The starting design is a nanobody (VHH) of 115 residues, modelled against a tetratricopeptide repeat protein from Streptomyces tubercidicus. The target sequence may be just one domain of that protein.

Target sequence: MCGTGDGGRSASARRRARLTLADSYAVARILGIYDPAAAVRKAEEVEHQQAKWLGERDRETLRTGSLIARLQLRCRLPDTAADQVRSVWRAQCNVLGESDQETLETLHLLGEALEATGHSARAALTCYRDARKLRRKVLGEDHPAPVESTNSYVRVKSKSHSSLRQLTIGGTHGRHFWTAALWRCECSQRSWLPPGTEPVLKPR

Starting design: EVQLVESGGGLVQAGESLRLSCAASGSTVSIRTMGWYRQPPGKQREGVAAIFGFWYTKYAESVKGRFAISKANAKNTVYLQMNSLRPEDTAVYYCKVLHSLEWYWGQGTQVTVSS

Residues are numbered sequentially along each chain, without an antibody numbering scheme. The binder's CDR1 lies along a target helix at E45, E47 and H48. CDR2 reaches from the target's E56 and R57 to D83, S87 and R90, while CDR3 meets A37, V40, E44, L77 and T80. Several binder side chains, including framework Y37, rest against the target's W178.

Every structure here is computed, and each verdict on binding is a prediction from a modelled interface, with nothing measured. Each trial makes substitutions in the incumbent, the best design so far, and is compared with it.

## Trial 1

What do F54K in CDR2 and S100G in CDR3 do together?

Prediction: The variant is inferior by the score, and the model cannot place it reliably. In the incumbent, F54 lies against the target's E47, A51, E56 and T61, and S100 hydrogen-bonds to the target's E44. Losing either the ring or the hydroxyl could be responsible.

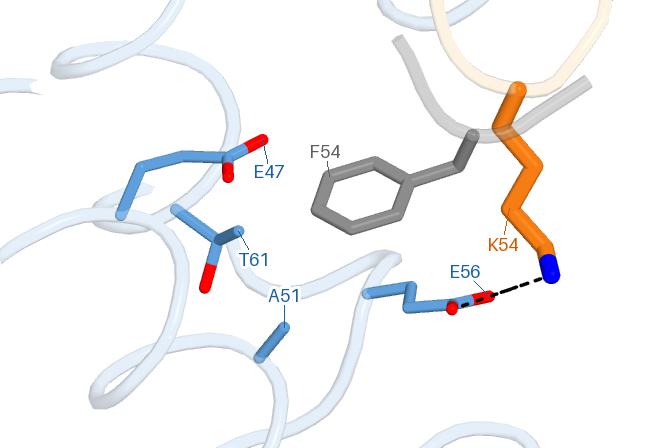
F54K beside target E47, A51, E56 and T61, with the old side chain gray, the new one orange and target residues blue. Each close-up shows one of several predicted models, with close polar atoms joined by dashes; the discussion ignores those that don't recur across predictions.

## Trial 2

How does the binder fare with R32V in CDR1 and Y56M in CDR2?

Prediction: It is much less likely to bind, by the model, and its placement is uncertain. Valine cannot keep R32's salt bridge to the target's E47. Methionine lacks the flat ring that Y56 sets against the target's R86, S87, R90 and W192. The two effects cannot be separated.

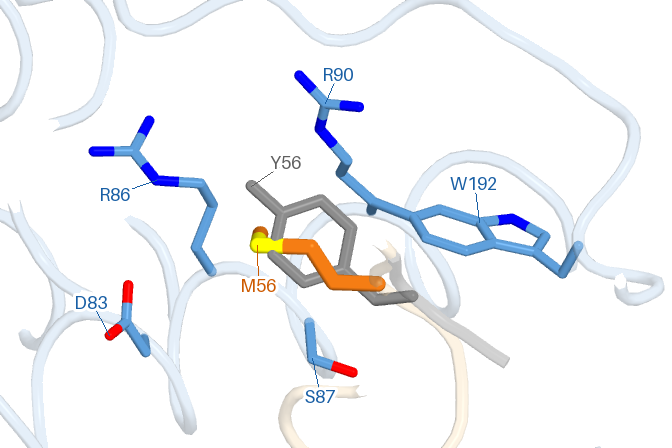
Y56M, laid onto the earlier pose, with target D83, R86, S87, R90 and W192.

## Trial 3

What follows from K96P, at the base of CDR3?

Prediction: The predicted effect is negative. K96 touches the target's W178, whereas proline has no lasting partner. The binder shifts, bringing its Y37 to the target's L193 and its W103 to P194. Proline's restricted backbone may disturb the start of the loop.

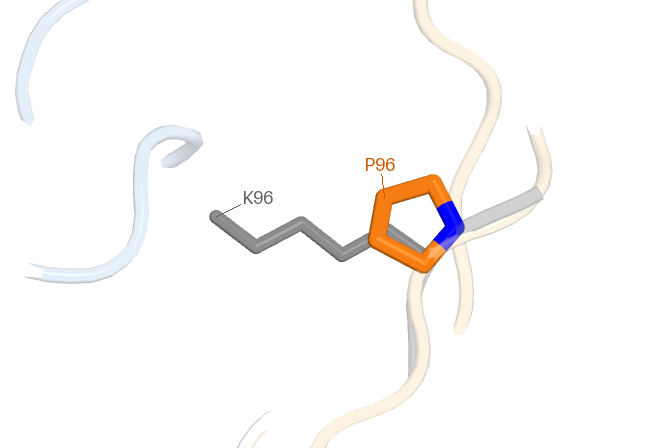
K96P, with the old binder laid onto the new pose and no target residue near enough to draw.

## Trial 4

What about L101R in CDR3?

Prediction: The variant is far inferior by the score, with no trustworthy placement. L101 occupies a nonpolar patch formed by the target's A37, V40, C75 and L77, which probably accommodates a long, charged side chain poorly.

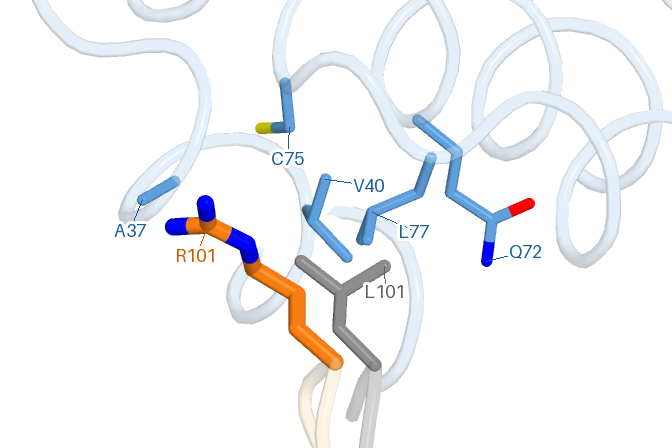
L101R with target A37, V40, Q72, C75 and L77.

## Trial 5

Does T28S in CDR1 make a difference?

Prediction: The score is essentially unchanged, and the incumbent stays. Both side chains only graze the target's H48, so threonine's methyl group seems dispensable. The pose moves, with the binder's R32 gaining packing against the target's E47.

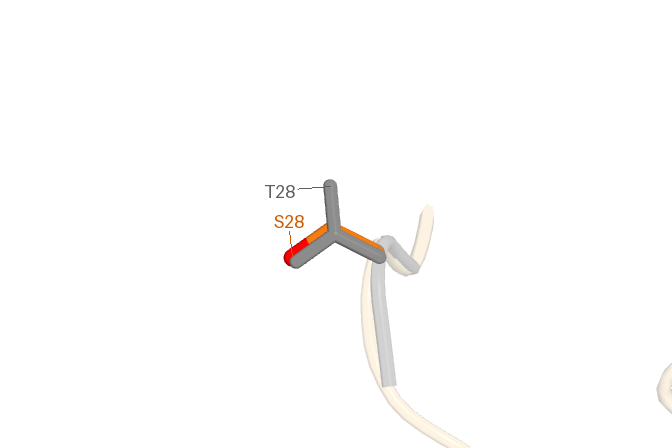
T28S, with the old binder laid onto the new pose and no target residue close enough to show.

## Trial 6

What happens with L98F in CDR3?

Prediction: The variant is superior by the score and becomes the incumbent. Leucine touches the target's T80, while phenylalanine, in a shifted pose, reaches L77 as well. The broader ring probably covers more of the nonpolar surface next to the binder's L101.

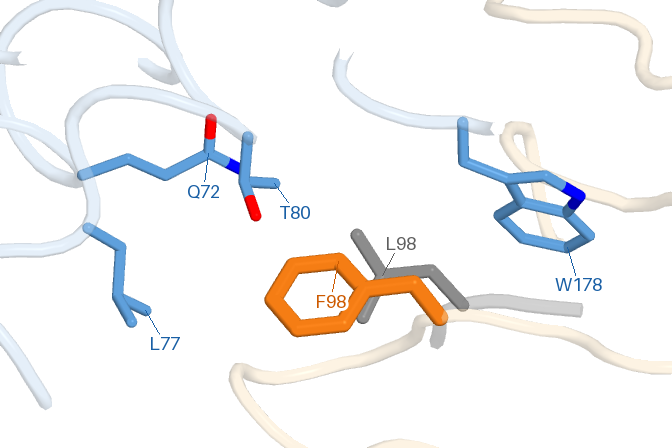
L98F with target Q72, L77, T80 and W178.

## Trial 7

How do Y56F in CDR2 and S100G in CDR3 combine?

Prediction: Their predicted effect is strongly negative. F56 keeps tyrosine's contacts with the target's R86, S87 and R90, but G100 loses serine's contact with R41 and its hydrogen bonds to E44. The binder's R32 gains a hydrogen bond to the target's Q84 as the pose shifts. The lost contacts point toward S100G, although neither substitution is tested alone.

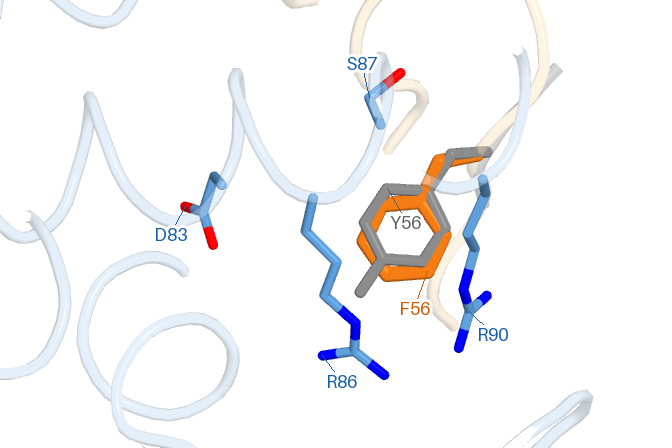
Y56F, with the old binder laid onto the new pose, beside target D83, R86, S87 and R90.

## Trial 8

What is the effect of V97F in CDR3?

Prediction: The model finds this variant less likely to bind. Neither residue makes steady contact with the target, so contacts do not explain the result. The pose moves, perhaps because the extra bulk alters the loop.

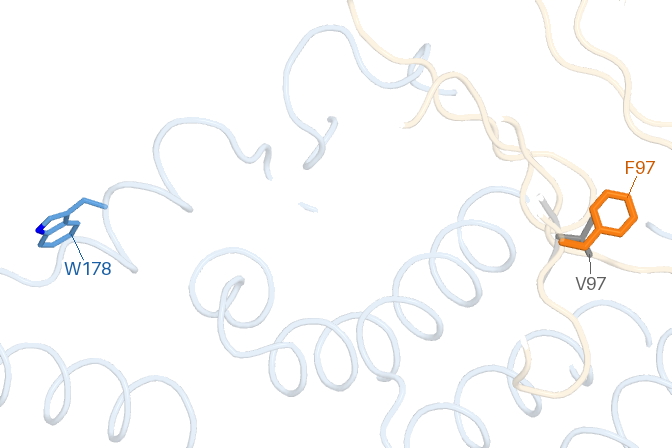
V97F near target W178.

## Trial 9

How does W103F in CDR3 compare?

Prediction: Its predicted effect is positive, and it is carried forward. Either ring only brushes the target's T80, but the binder resettles so that its K58 meets the target's W192 and its L101 meets Q72. The benefit may be indirect, with the smaller ring letting other residues seat better.

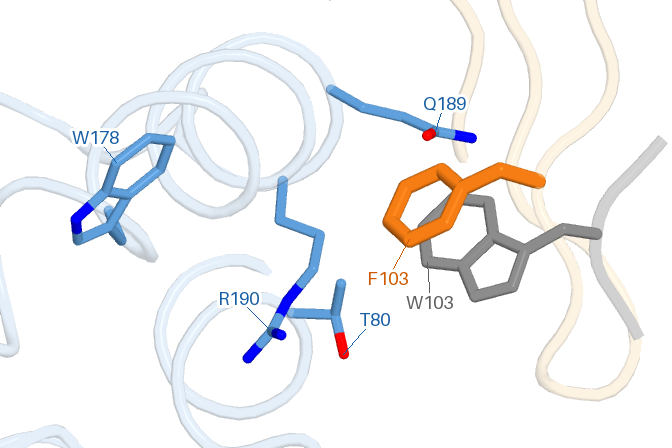
W103F with target T80, W178, Q189 and R190.

## Trial 10

What comes of K96I in CDR3?

Prediction: By the score, it is far inferior. Lysine has no steady partner in this incumbent, and isoleucine gains one in the target's W192. The pose shifts, and the binder's W105 reaches the target's P199 while its L101 leaves Q72. The new contacts may come at the expense of the loop's overall fit.

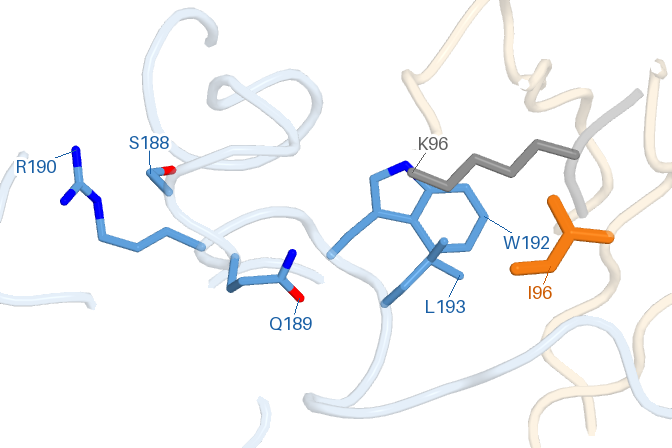
K96I with target S188, Q189, R190, W192 and L193.

## Trial 11

What if V29A in CDR1 is paired with L101I in CDR3?

Prediction: The model rates binding as much less likely and finds no dependable pose. Alanine offers less surface than V29 presents to the target's E45 and H48. Isoleucine branches nearer the backbone than leucine and may fit the target's A37, V40, Q72, C75 and L77 less well. Either could contribute.

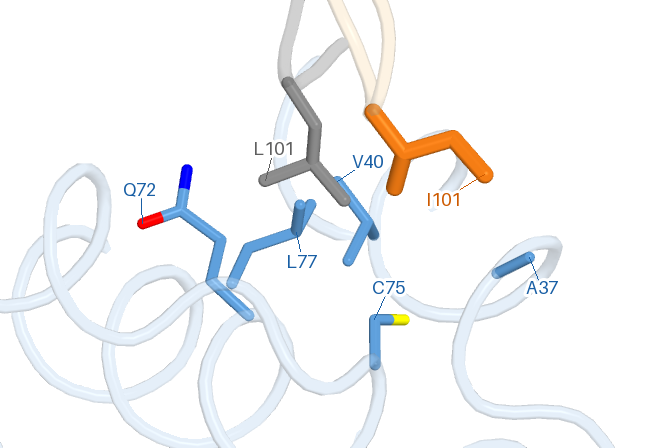
L101I with target A37, V40, Q72, C75 and L77.

## Trial 12

What do V29S in CDR1 and W55D in CDR2 bring?

Prediction: This variant is more likely to bind, by the model, and takes over as incumbent. Position 29 trades the target's E45 for E44 and keeps H48. D55 replaces tryptophan's contacts with the target's R57 and A91 by a salt bridge to R57. In the shifted pose, binder F54 gains target L62 and binder H99 gains E44, while binder K58 leaves W192. Both substitutions put polar groups beside charged ones, which plausibly helps, but the credit belongs to the pair.

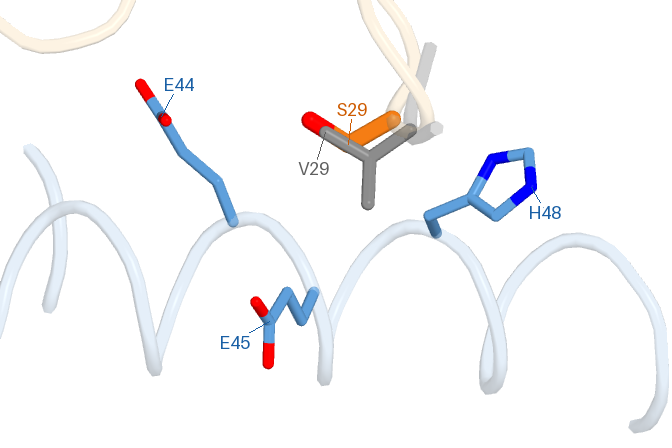
V29S with target E44, E45 and H48.

## Trial 13

What does T28R do in CDR1?

Prediction: The predicted effect is neutral, so T28 remains. Where threonine skims the target's H48, arginine forms a salt bridge to E45 and a backbone hydrogen bond to H48 as the pose adjusts. At the interface's edge, these bonds may merely replace interactions with water.

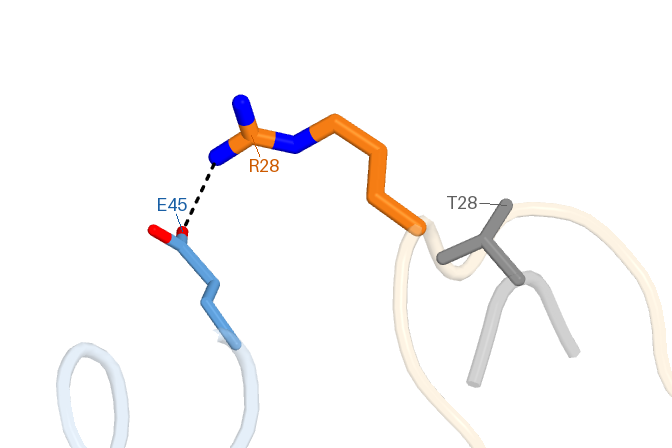
T28R with target E45.

## Trial 14

How does the design respond to S29T in CDR1 with K96M in CDR3?

Prediction: The pair is inferior by the score. T29 adds the target's E45 to serine's contacts with E44 and H48, and binder F54 gains target R57 in a shifted pose. K96 now rests against the target's W192, which methionine hardly reaches. The loss fits the other replacements of K96, but S29T may share in it.

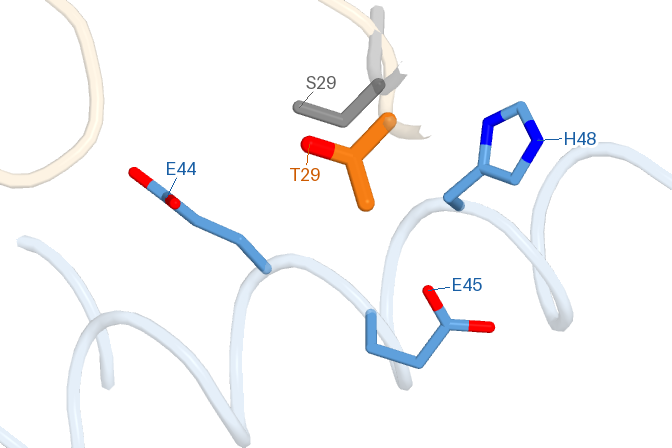
S29T with target E44, E45 and H48.

## Trial 15

Where does F54M in CDR2 leave the design?

Prediction: It is about level by the score and is not kept. F54 touches the target's L62 and V88 and makes a backbone hydrogen bond to S87. Methionine, in an altered pose, lies against E56 and R57 instead. A large uncharged side chain apparently has more than one way to fit here.

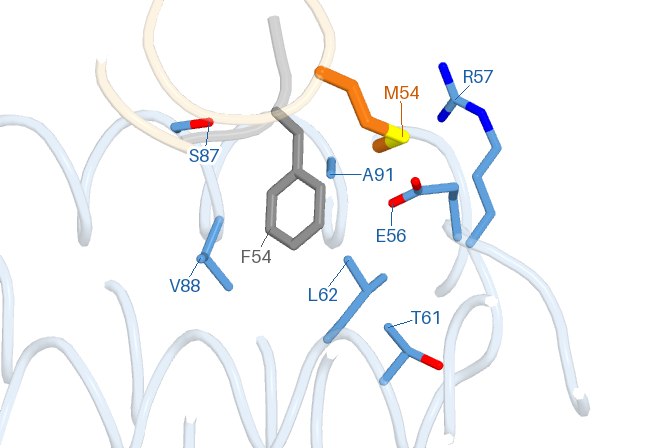
F54M with target E56, R57, T61, L62, S87, V88 and A91.

## Trial 16

What does F98L in CDR3 do to this incumbent?

Prediction: The predicted effect is large and negative. Leucine keeps the target's T80 but loses L77, and the shift takes the binder's S29 and H99 away from the target's E44. Together with trial 6, this suggests that the ring helps position the wider interface.

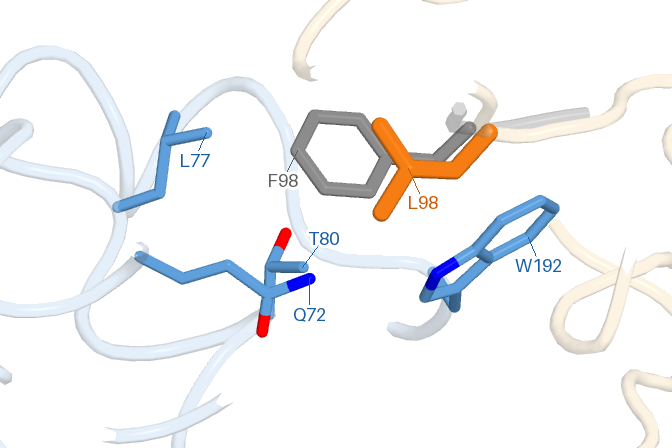
F98L with target Q72, L77, T80 and W192.

## Trial 17

What results from L101F in CDR3?

Prediction: Binding becomes much less likely, by the model. Phenylalanine touches the same target residues as leucine (A37, V40, Q72, C75 and L77), but the pose moves and binder S29 loses target E44. With arginine and isoleucine also appearing in inferior variants, this patch seems selective for shape as well as nonpolar character.

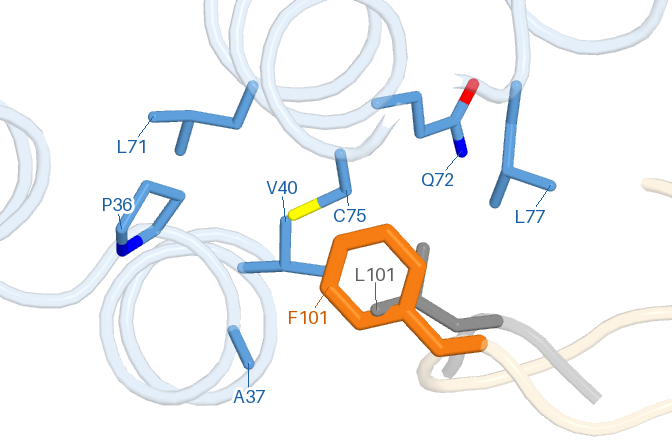
L101F with target P36, A37, V40, L71, Q72, C75 and L77.

## Trial 18

What happens with F52W in CDR2 and F98W in CDR3?

Prediction: The score marks the pair as far inferior. W52 keeps the target's D83, S87 and W192 and adds a hydrogen bond to D83, while W98 keeps L77 and T80. However, the binder's S29 and H99 lose the target's E44, and its L101 loses Q72. One or both larger rings may push the binder out of position.

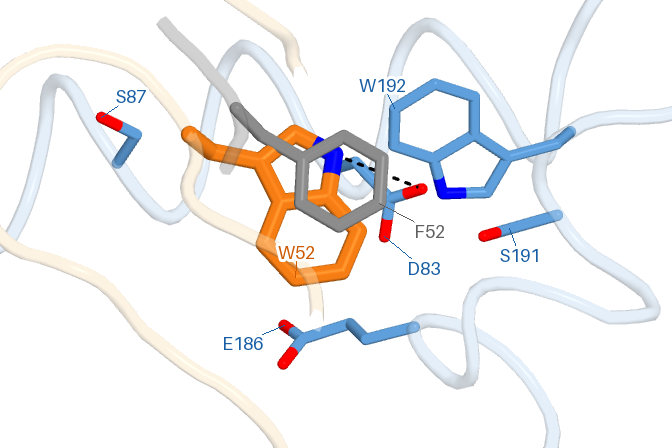
F52W with target D83, S87, E186, S191 and W192.

## The final design

The best design is the incumbent from trial 12, carrying V29S, W55D, L98F and W103F. It is far superior to the start by the score, and its predicted interface is confident. Binder residues Y37, A50, F52 and K96, which began against the target's W178, now meet W192.

Final design: EVQLVESGGGLVQAGESLRLSCAASGSTSSIRTMGWYRQPPGKQREGVAAIFGFDYTKYAESVKGRFAISKANAKNTVYLQMNSLRPEDTAVYYCKVFHSLEFYWGQGTQVTVSS

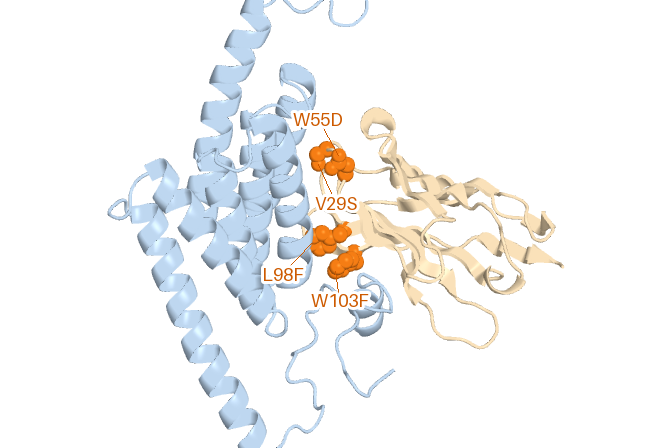
The final complex, with the target pale blue, the binder pale orange and side chains that differ from the start as orange spheres.

## What the target wants

The predictions favor closely fitted nonpolar side chains in CDR3. The binder's L101 suits the patch around the target's A37, V40, C75 and L77, and its F98 spans L77 and T80. At binder position 103, phenylalanine is preferred to tryptophan.

Around this core, the favored design pairs polar binder residues with the target's charges: S100 with E44, R32 with E47, K58 with D83 and D55 with R57. Binder S29 and S30 meet the target's H48, and binder F52 and Y56 lay their rings along the helix bearing D83 and S87. Support for these comes from modelled contacts or paired substitutions, so their individual worth is less certain.

Binder position 28 tolerates serine or arginine, and position 54 accepts methionine. The predictions argue against replacing K96 or L101, enlarging V97, putting glycine at 100, or putting tryptophan at both 52 and 98. They also caution against judging a substitution by its own new contacts, since a local gain can come with losses elsewhere in the interface.